Our target was a thioredoxin-like fold domain-containing protein from Nitrospirota: MPNITLLHSPTCGACPSAKRVWKELRVKYSFSYREVDITTPDGQELANRHSVRAVPATIIDGRLTFVGVPSRQSAEKALQLKMRPQGA

Our starting binder was a nanobody, numbered here sequentially along its chain: QVQLQESGGGLVQPGGSLRLSCAASGRIENYEAMSWFRQAPGKEREFVAVAGRNGGGTFYADSVQGRFTVSRDDAKNTVYLQMNSLKPEDTAVYYCAIWAFSPRGASYFYWGQGTQVTVSA

This is the structural model for those sequences.
């Protein structure tokens, strides 16, 4: 099961769009998903560890995979490389 | 564009104190967070402290809790790190960092150049 971490911030204007992409994909795919606020210690540590310089950013299974809002197609392809769709 | 300038580093004996400053240049209406990281020789850079926006909470790595205090002066775009009861293990290059708000898009993480702190008998 893939582990998706979305780094975001409270005032980030693009972050809601990234959240929607992943939340909509949860209808079709089974994966672990969490949102981490960069203003917290965990968010600071993740941003430092993965050299994240902008949010929104997506870490999949501990690897920085997307910076910015991923397209639905790109996010779905990343999941398909790791798993099968839920109802498939 | 944000540029960061650290100051206040130096050589100090164990048990001593130092105060680091980090001044931001340029115009930033709202910082989301201002923080300190450090990197000791041969080690990965690690989180030290963060101060949130609008007098929001301050948080510390376990290794510095109770000895270090982070604060910010939003009018001067400056963050401070008061370091007390210093130990040889605190020897590192200290970096300030900020998350700057971008009203129409992403939020960006900016780093300073670092200031050396050496704790030695």
């Amino acid at each position: 099961m893939p582990n998706i971490t979305l780094l975001h911030s409270p005032t980030c204007g693009a972050c809601p769009s990234a959240k929607r992409v992943w939340k909509e994909l949860r209808v079709k795919y089974s994966f672990s998903y969490r949102e981490v606020d960069i203003t917290t210690p965990d968010g600071q540590e993740l941003a430092n560890r993965h050299s994240v310089r902008a949010v929104p950013a997506t870490i999949i299974d501990g690897r920085l995979t997307f910076v910015g809002v991923p397209s639905r197609q790109s996010a779905e392809k990343a999941l398909q490389l790791k798993m099968r769709p839920q109802g498939a | 564009q944000v540029q960061l300038q650290e100051s206040g580093g130096g050589l100090v004996q164990p048990g001593g104190s130092l105060r680091l400053s980090c001044a931001a240049s340029g115009r930033i209406e709202n910082y989301e967070a201002m923080s300190w990281f450090r990197q000791a020789p041969g080690k990965e850079r690690e989180f030290v402290a963060v101060a949130g926006r609008n007098g929001g909470g301050t948080f510390y790595a376990d290794s510095v809790q109770g000895r270090f205090t982070v604060s910010r002066d939003d009018a001067k775009n400056t963050v401070y790190l008061q370091m007390n009861s210093l130990k040889p293990e605190d020897t590192a290059v200290y970096y300030c960092a900020i998350w700057a708000f971008s009203p129409r898009g992403a939020s960006y993480f900016y780093w300073g150049q670092g200031t050396q702190v050496t704790v030695s008998a």

Let's get our bearings at the site. The target offered a loop from Ser9 to Gly13 leading into Ala14, then Ile38 and Thr39 beside a helix bearing Pro41, Gln44, Glu45, Ala47 and Asn48, and another loop from Val52 to Val55. The nanobody met the helix largely with its framework and CDR2, and the loops with CDR1 and CDR3.

Every structure and every change in binding here was predicted, not measured. Each trial altered the best design so far, which I'll call the reference.

## Trial 1

We begin with E32Q and F109D. Binder Glu32 hydrogen-bonded to target Ser9 and Thr11, while Phe109 lay against target Ala47 and Arg53. Following these mutations, the complex was predicted to be far less stable. No reliable pose emerged, so I can only suggest that a charge suited the phenylalanine's niche poorly.

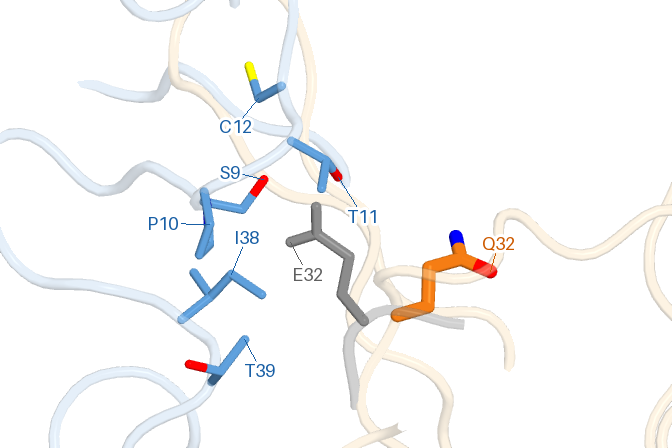
E32Q is overlaid on the earlier pose, with the old side chain gray, the new one orange, and target residues, including Ser9 and Thr11, blue. These views use one predicted model apiece and draw its polar contacts as dashes; only those that persist from model to model count as bonds in the text.

## Trial 2

Next came V50L and F59I in CDR2, where Val50 touched target Gln44 and Phe59 rested on target Pro41. The modelled interface was far worse than the reference's. Both contacts survived, and Leu50 reached target Thr39, which binder Ala33 lost. Perhaps leucine crowded the site, or the proline preferred a flat aromatic partner.

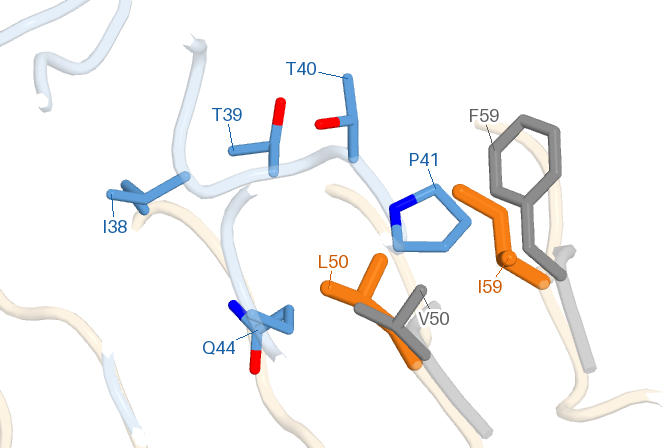
V50L and F59I appear with target Thr39, Pro41 and Gln44.

## Trial 3

Now to CDR3, with F101P and S107V. Phe101 leaned on target Thr11; Ser107 hydrogen-bonded to target Ser9 and, backbone to backbone, to Val55. This variant was predicted to bind better, and became the reference.

Val107 kept the backbone bond and traded the polar contact for packing against target Cys12 and Val55, plausibly a better match for those nonpolar neighbours. Pro101 only grazed target Thr11, which the binder's Arg53 now contacted. Either mutation could have supplied the gain.

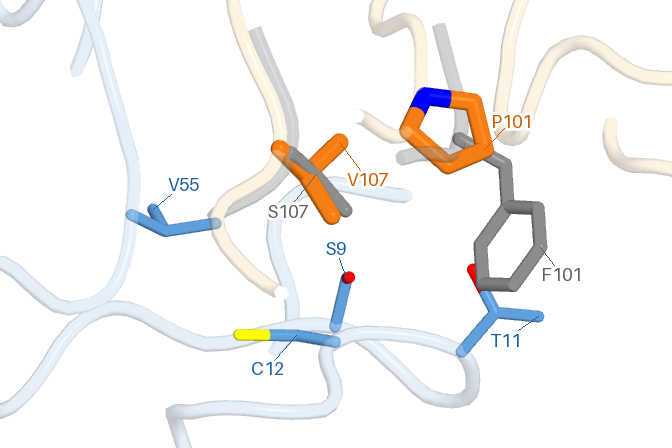
S107V and F101P are shown with target Ser9, Thr11, Cys12 and Val55.

## Trial 4

P101E and A106P changed CDR3 residues that merely brushed the target, Pro101 at Thr11 and Ala106 at Ala14 and Val55. By the prediction, the pair probably impaired recognition. Glu101 still skimmed Thr11, and Pro106 only Val55. Such faint contacts hardly explained the loss, though proline may have strained the loop.

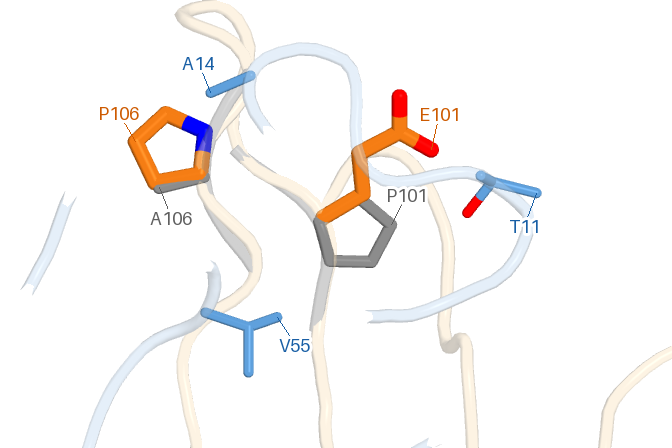
A106P and P101E sit near target Thr11, Ala14 and Val55.

## Trial 5

Consider S35N and F59R. Binder Ser35 hydrogen-bonded to target Gln44, and Phe59 covered target Pro41. Against the reference, predicted binding was far worse.

Both interactions persisted, and Arg59 even added a salt bridge to target Glu45. But framework Phe37 left target Gln44, and framework Arg45 lost its hydrogen bonds to target Asn48. The new contacts apparently could not repay that disruption.

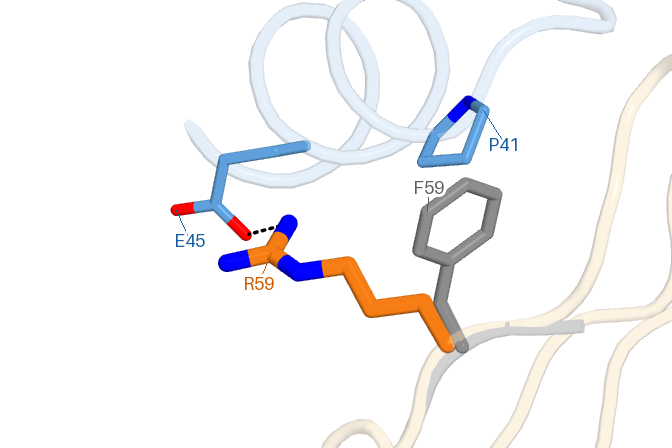
F59R is drawn with target Pro41 and Glu45, the old binder overlaid on the new pose.

## Trial 6

A33Q and V107A replaced CDR1's Ala33, which touched target Thr39, and CDR3's Val107, nestled against target Cys12 and Val55. Computed binding was much weaker, with no trustworthy pose. Glutamine may have been too large for its space, or alanine too small.

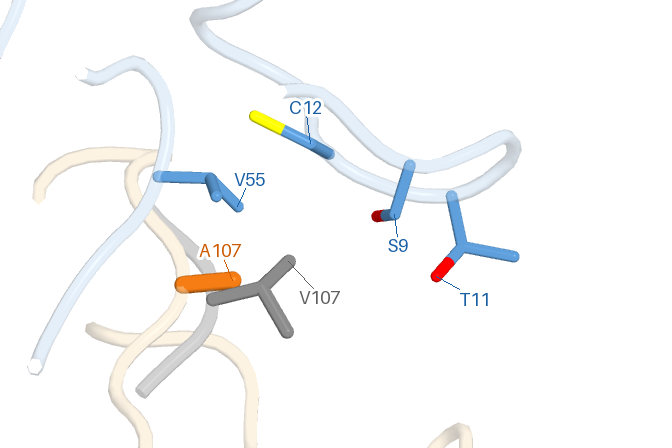
V107A appears with target Cys12 and Val55.

## Trial 7

Then came S35H and G105L. Binder Ser35 bonded to target Gln44, while Gly105 in CDR3 made backbone hydrogen bonds with target Gly13 and Ala14. With these mutations, the modelled complex was far less stable. Its pose was uncertain, but I suspect one or both positions lacked room for bulk.

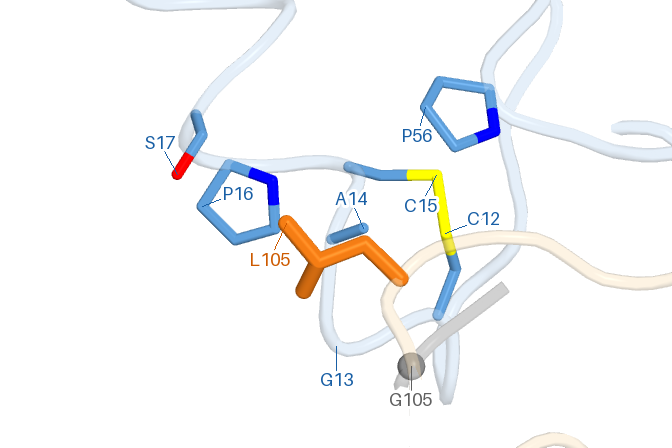
G105L is overlaid on the earlier pose beside target Gly13 and Ala14.

## Trial 8

Take G52A and F109L. Gly52 in CDR2 had no lasting contact; Phe109 touched target Ala47 and Arg53 and bonded to the latter's backbone. The predicted interface was better, so both mutations joined the reference.

Leu109 kept the bond and packing with target Arg53, Ala52 grazed target Thr39, and binder Trp99 gained target Val52 and Arg53. The smaller leucine may have let the tryptophan settle in, although neither mutation was tested alone.

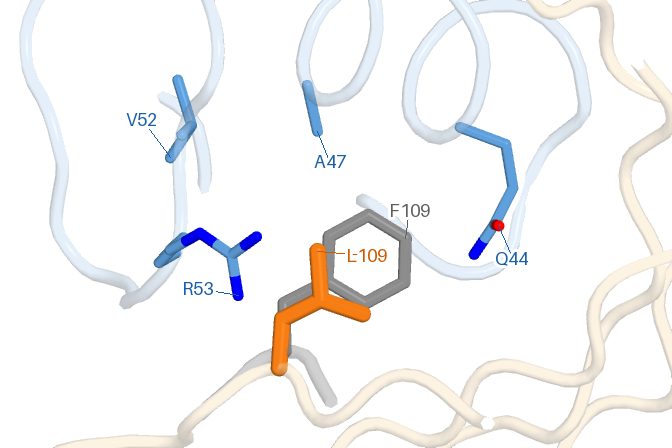
F109L is shown with target Ala47, Val52 and Arg53.

## Trial 9

What about F59L and W99Y? Phe59 sat on target Pro41, and Trp99 in CDR3 spanned target Ile38, Ala47 and Val52 through Val55. This variant was expected to bind far worse. Leu59 still touched Pro41, but Tyr99 reached only target Ile38 and Gln44. Its new hydrogen bond to Gln44 probably could not replace the larger ring's broad packing.

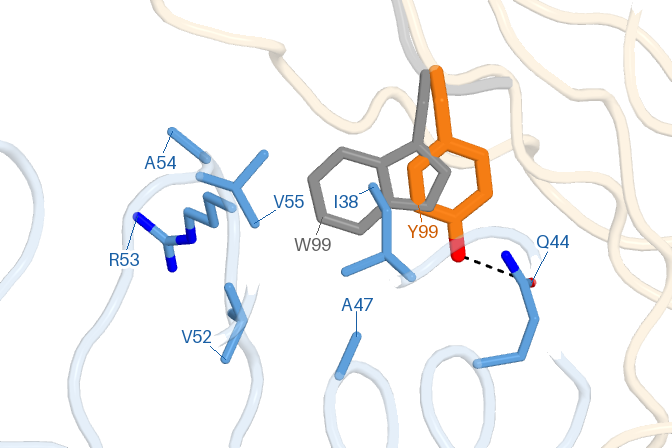
W99Y appears among target Ile38, Gln44, Ala47 and Val52 through Val55.

## Trial 10

A52W and V107F enlarged binder Ala52, just within reach of target Thr39, and Val107, against target Cys12 and Val55. Modelled recognition probably suffered. Trp52 gained packing on target Pro10 and Thr39, but Phe107 lost its packing on Val55 while keeping the backbone bond, and Trp99 lost target Val52. Bulk may have spoiled the fit.

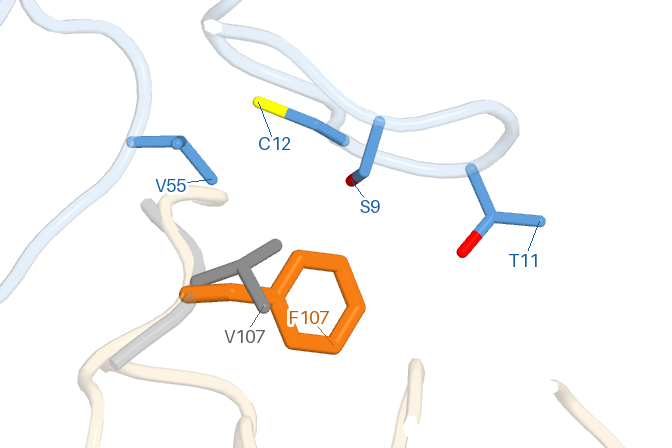
V107F is drawn beside target Cys12 and Val55.

## Trial 11

R53G and R104S removed two binder arginines: Arg53 lay on target Thr11, and Arg104 brushed target Ala14. Predicted binding roughly matched the reference, which stayed in place. Gly53 made no stable contact and Ser104 still brushed Ala14, suggesting neither arginine contributed much.

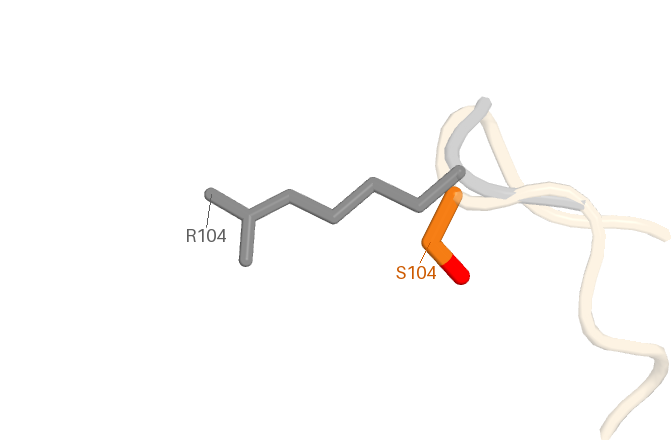
R104S is shown with no target residue close enough to draw.

## Trial 12

I28T in CDR1 and G57K in CDR2 changed residues without persistent target contacts. Computed binding was essentially unaltered, and neither was kept. The new residues also stayed clear of the target, which probably explained the tolerance, although binder Trp99 lost target Val52.

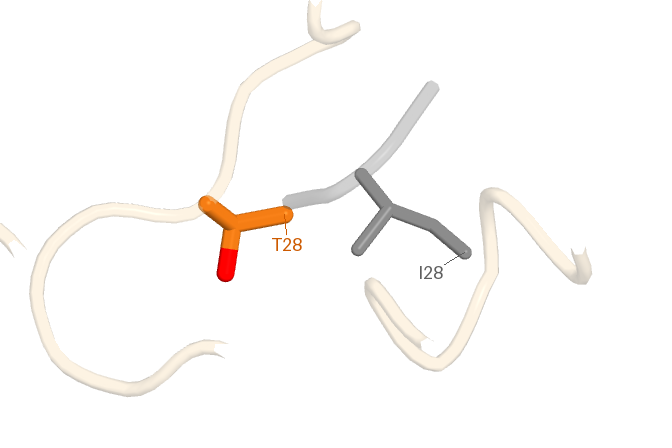
I28T appears with the old binder overlaid on the new pose and no target residue nearby.

## Trial 13

Next were A33G and G105S. Binder Ala33 now lightly touched target Ile38, Thr39 and Gln44, and Gly105 held the backbone of target Gly13 and Ala14. The resulting complex was predicted to be far less stable.

Gly33 grazed only Thr39, yet Ser105 kept the bonds and added packing, so contacts offered little explanation. Possibly position 105 needed backbone angles that glycine adopts most easily, or Gly33 loosened CDR1.

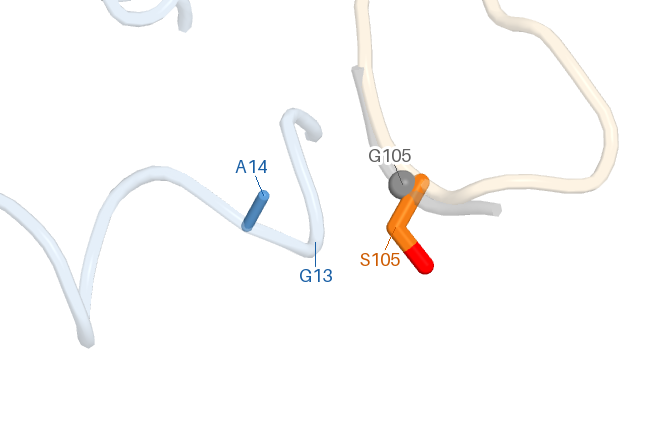
G105S is shown against target Gly13 and Ala14.

## Trial 14

W99G and G105T altered the binder's ring between target Ile38 and Val55, and its glycine at target Gly13 and Ala14. The modelled interface was far worse than the reference's, with no dependable pose. Removing the ring presumably left a cavity, and branched threonine may have distorted the loop.

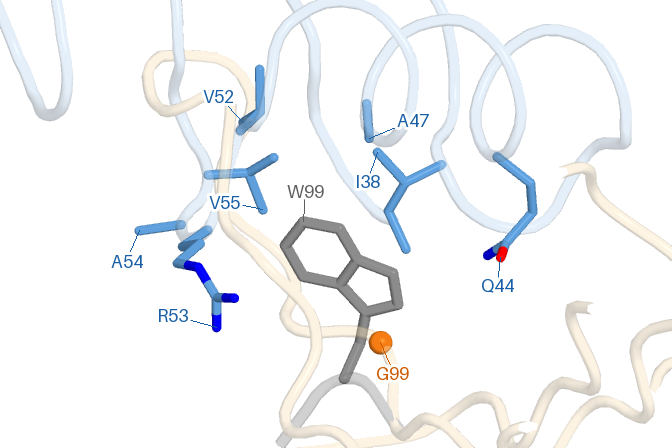
W99G is overlaid on the earlier pose among target Ile38, Ala47 and Val52 through Val55.

## Trial 15

P101S and G105D changed binder Pro101, faintly touching target Thr11, and again Gly105, bonded to target Gly13 and Ala14. This one was predicted to bind worse. Ser101 had no steady partner, and Asp105 only skimmed target Cys12 through Ala14. Losing the backbone bonds was a likely cause.

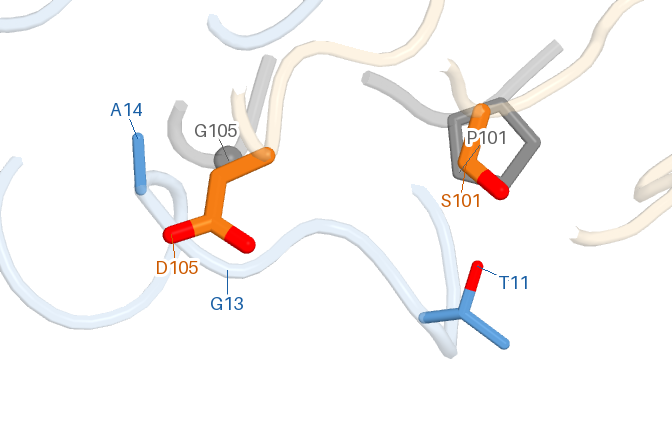
G105D and P101S appear with target Thr11, Gly13 and Ala14.

## Trial 16

V107I and Y108D were CDR3 neighbours: Val107 contacted target Cys12 and Val55, and Tyr108 target Ala54. Predicted recognition was probably left intact, and the reference stood. Ile107 preserved valine's contacts, as suits a similar branched side chain. Asp108 only grazed target Arg53 and Ala54, and Trp99 lost target Val52 and Arg53, apparently at little net cost.

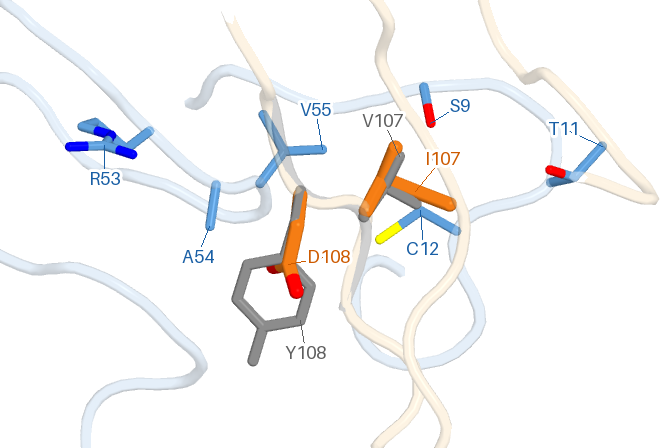
V107I and Y108D are drawn with target Cys12, Arg53, Ala54 and Val55.

## Trial 17

S35T and V50Q changed two binder partners of target Gln44, the hydrogen-bonding Ser35 and the nonpolar Val50. Against the reference, computed binding was far worse. Thr35 lost the hydrogen bond, Gln50 touched target Thr39 and Gln44, and framework Phe37 and Phe47 shed helix contacts. Larger residues may have pushed the helix away.

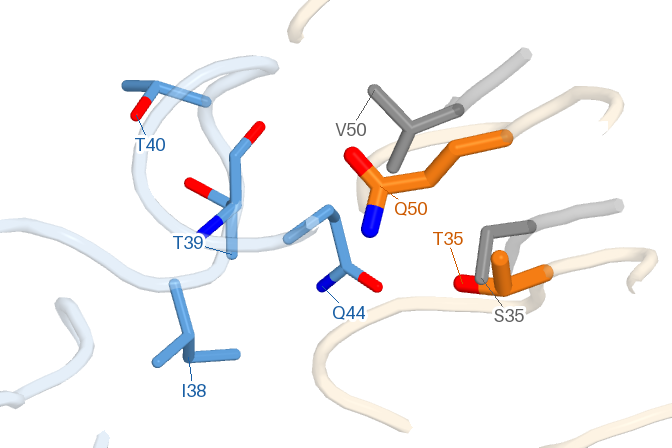
V50Q and S35T are shown with target Thr39 and Gln44.

## The design and its target

The best design carried G52A, F101P, S107V and F109L, with a confidently modelled interface and far better predicted binding than the start. Here is its sequence: QVQLQESGGGLVQPGGSLRLSCAASGRIENYEAMSWFRQAPGKEREFVAVAARNGGGTFYADSVQGRFTVSRDDAKNTVYLQMNSLKPEDTAVYYCAIWAPSPRGAVYLYWGQGTQVTVSA

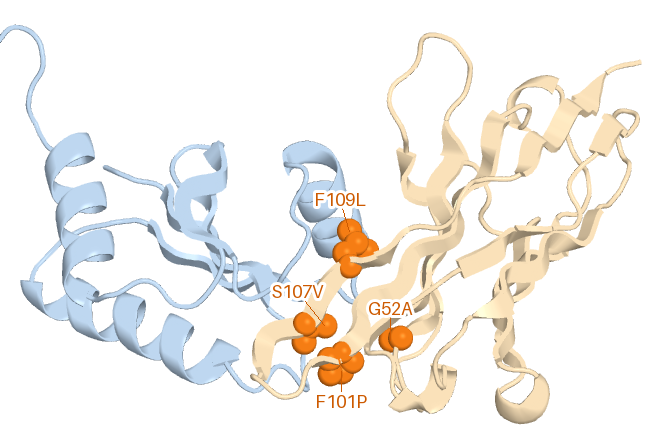
The whole complex shows the target in pale blue, the binder in pale orange, and the mutated side chains as orange spheres.

So what did this target want? Mutations came in pairs, so lessons about single positions are inferences. In the binder's CDR3, the predictions favored tryptophan at 99 for broad packing, glycine at 105 against the backbone of target Gly13 and Ala14, and valine or isoleucine at 107 beside target Cys12 and Val55. They favored a nonpolar residue such as leucine at 109, with 107 and 109 both hydrogen-bonding to the target's backbone.

Toward the helix, they favored keeping the binder's compact Ala33, Ser35 and Val50, its aromatic Phe59, and the contacts of framework Phe37, Arg45 and Phe47, which were never mutated. Binder Glu32 remained the polar partner of target Thr11, while binder positions 28, 53, 57, 104 and 108 tolerated the changes tried.

The predictions argued against crowding target Gln44, shrinking binder Trp99, or giving binder position 105 a side chain. An added salt bridge or hydrogen bond did not rescue designs that had lost their existing fit.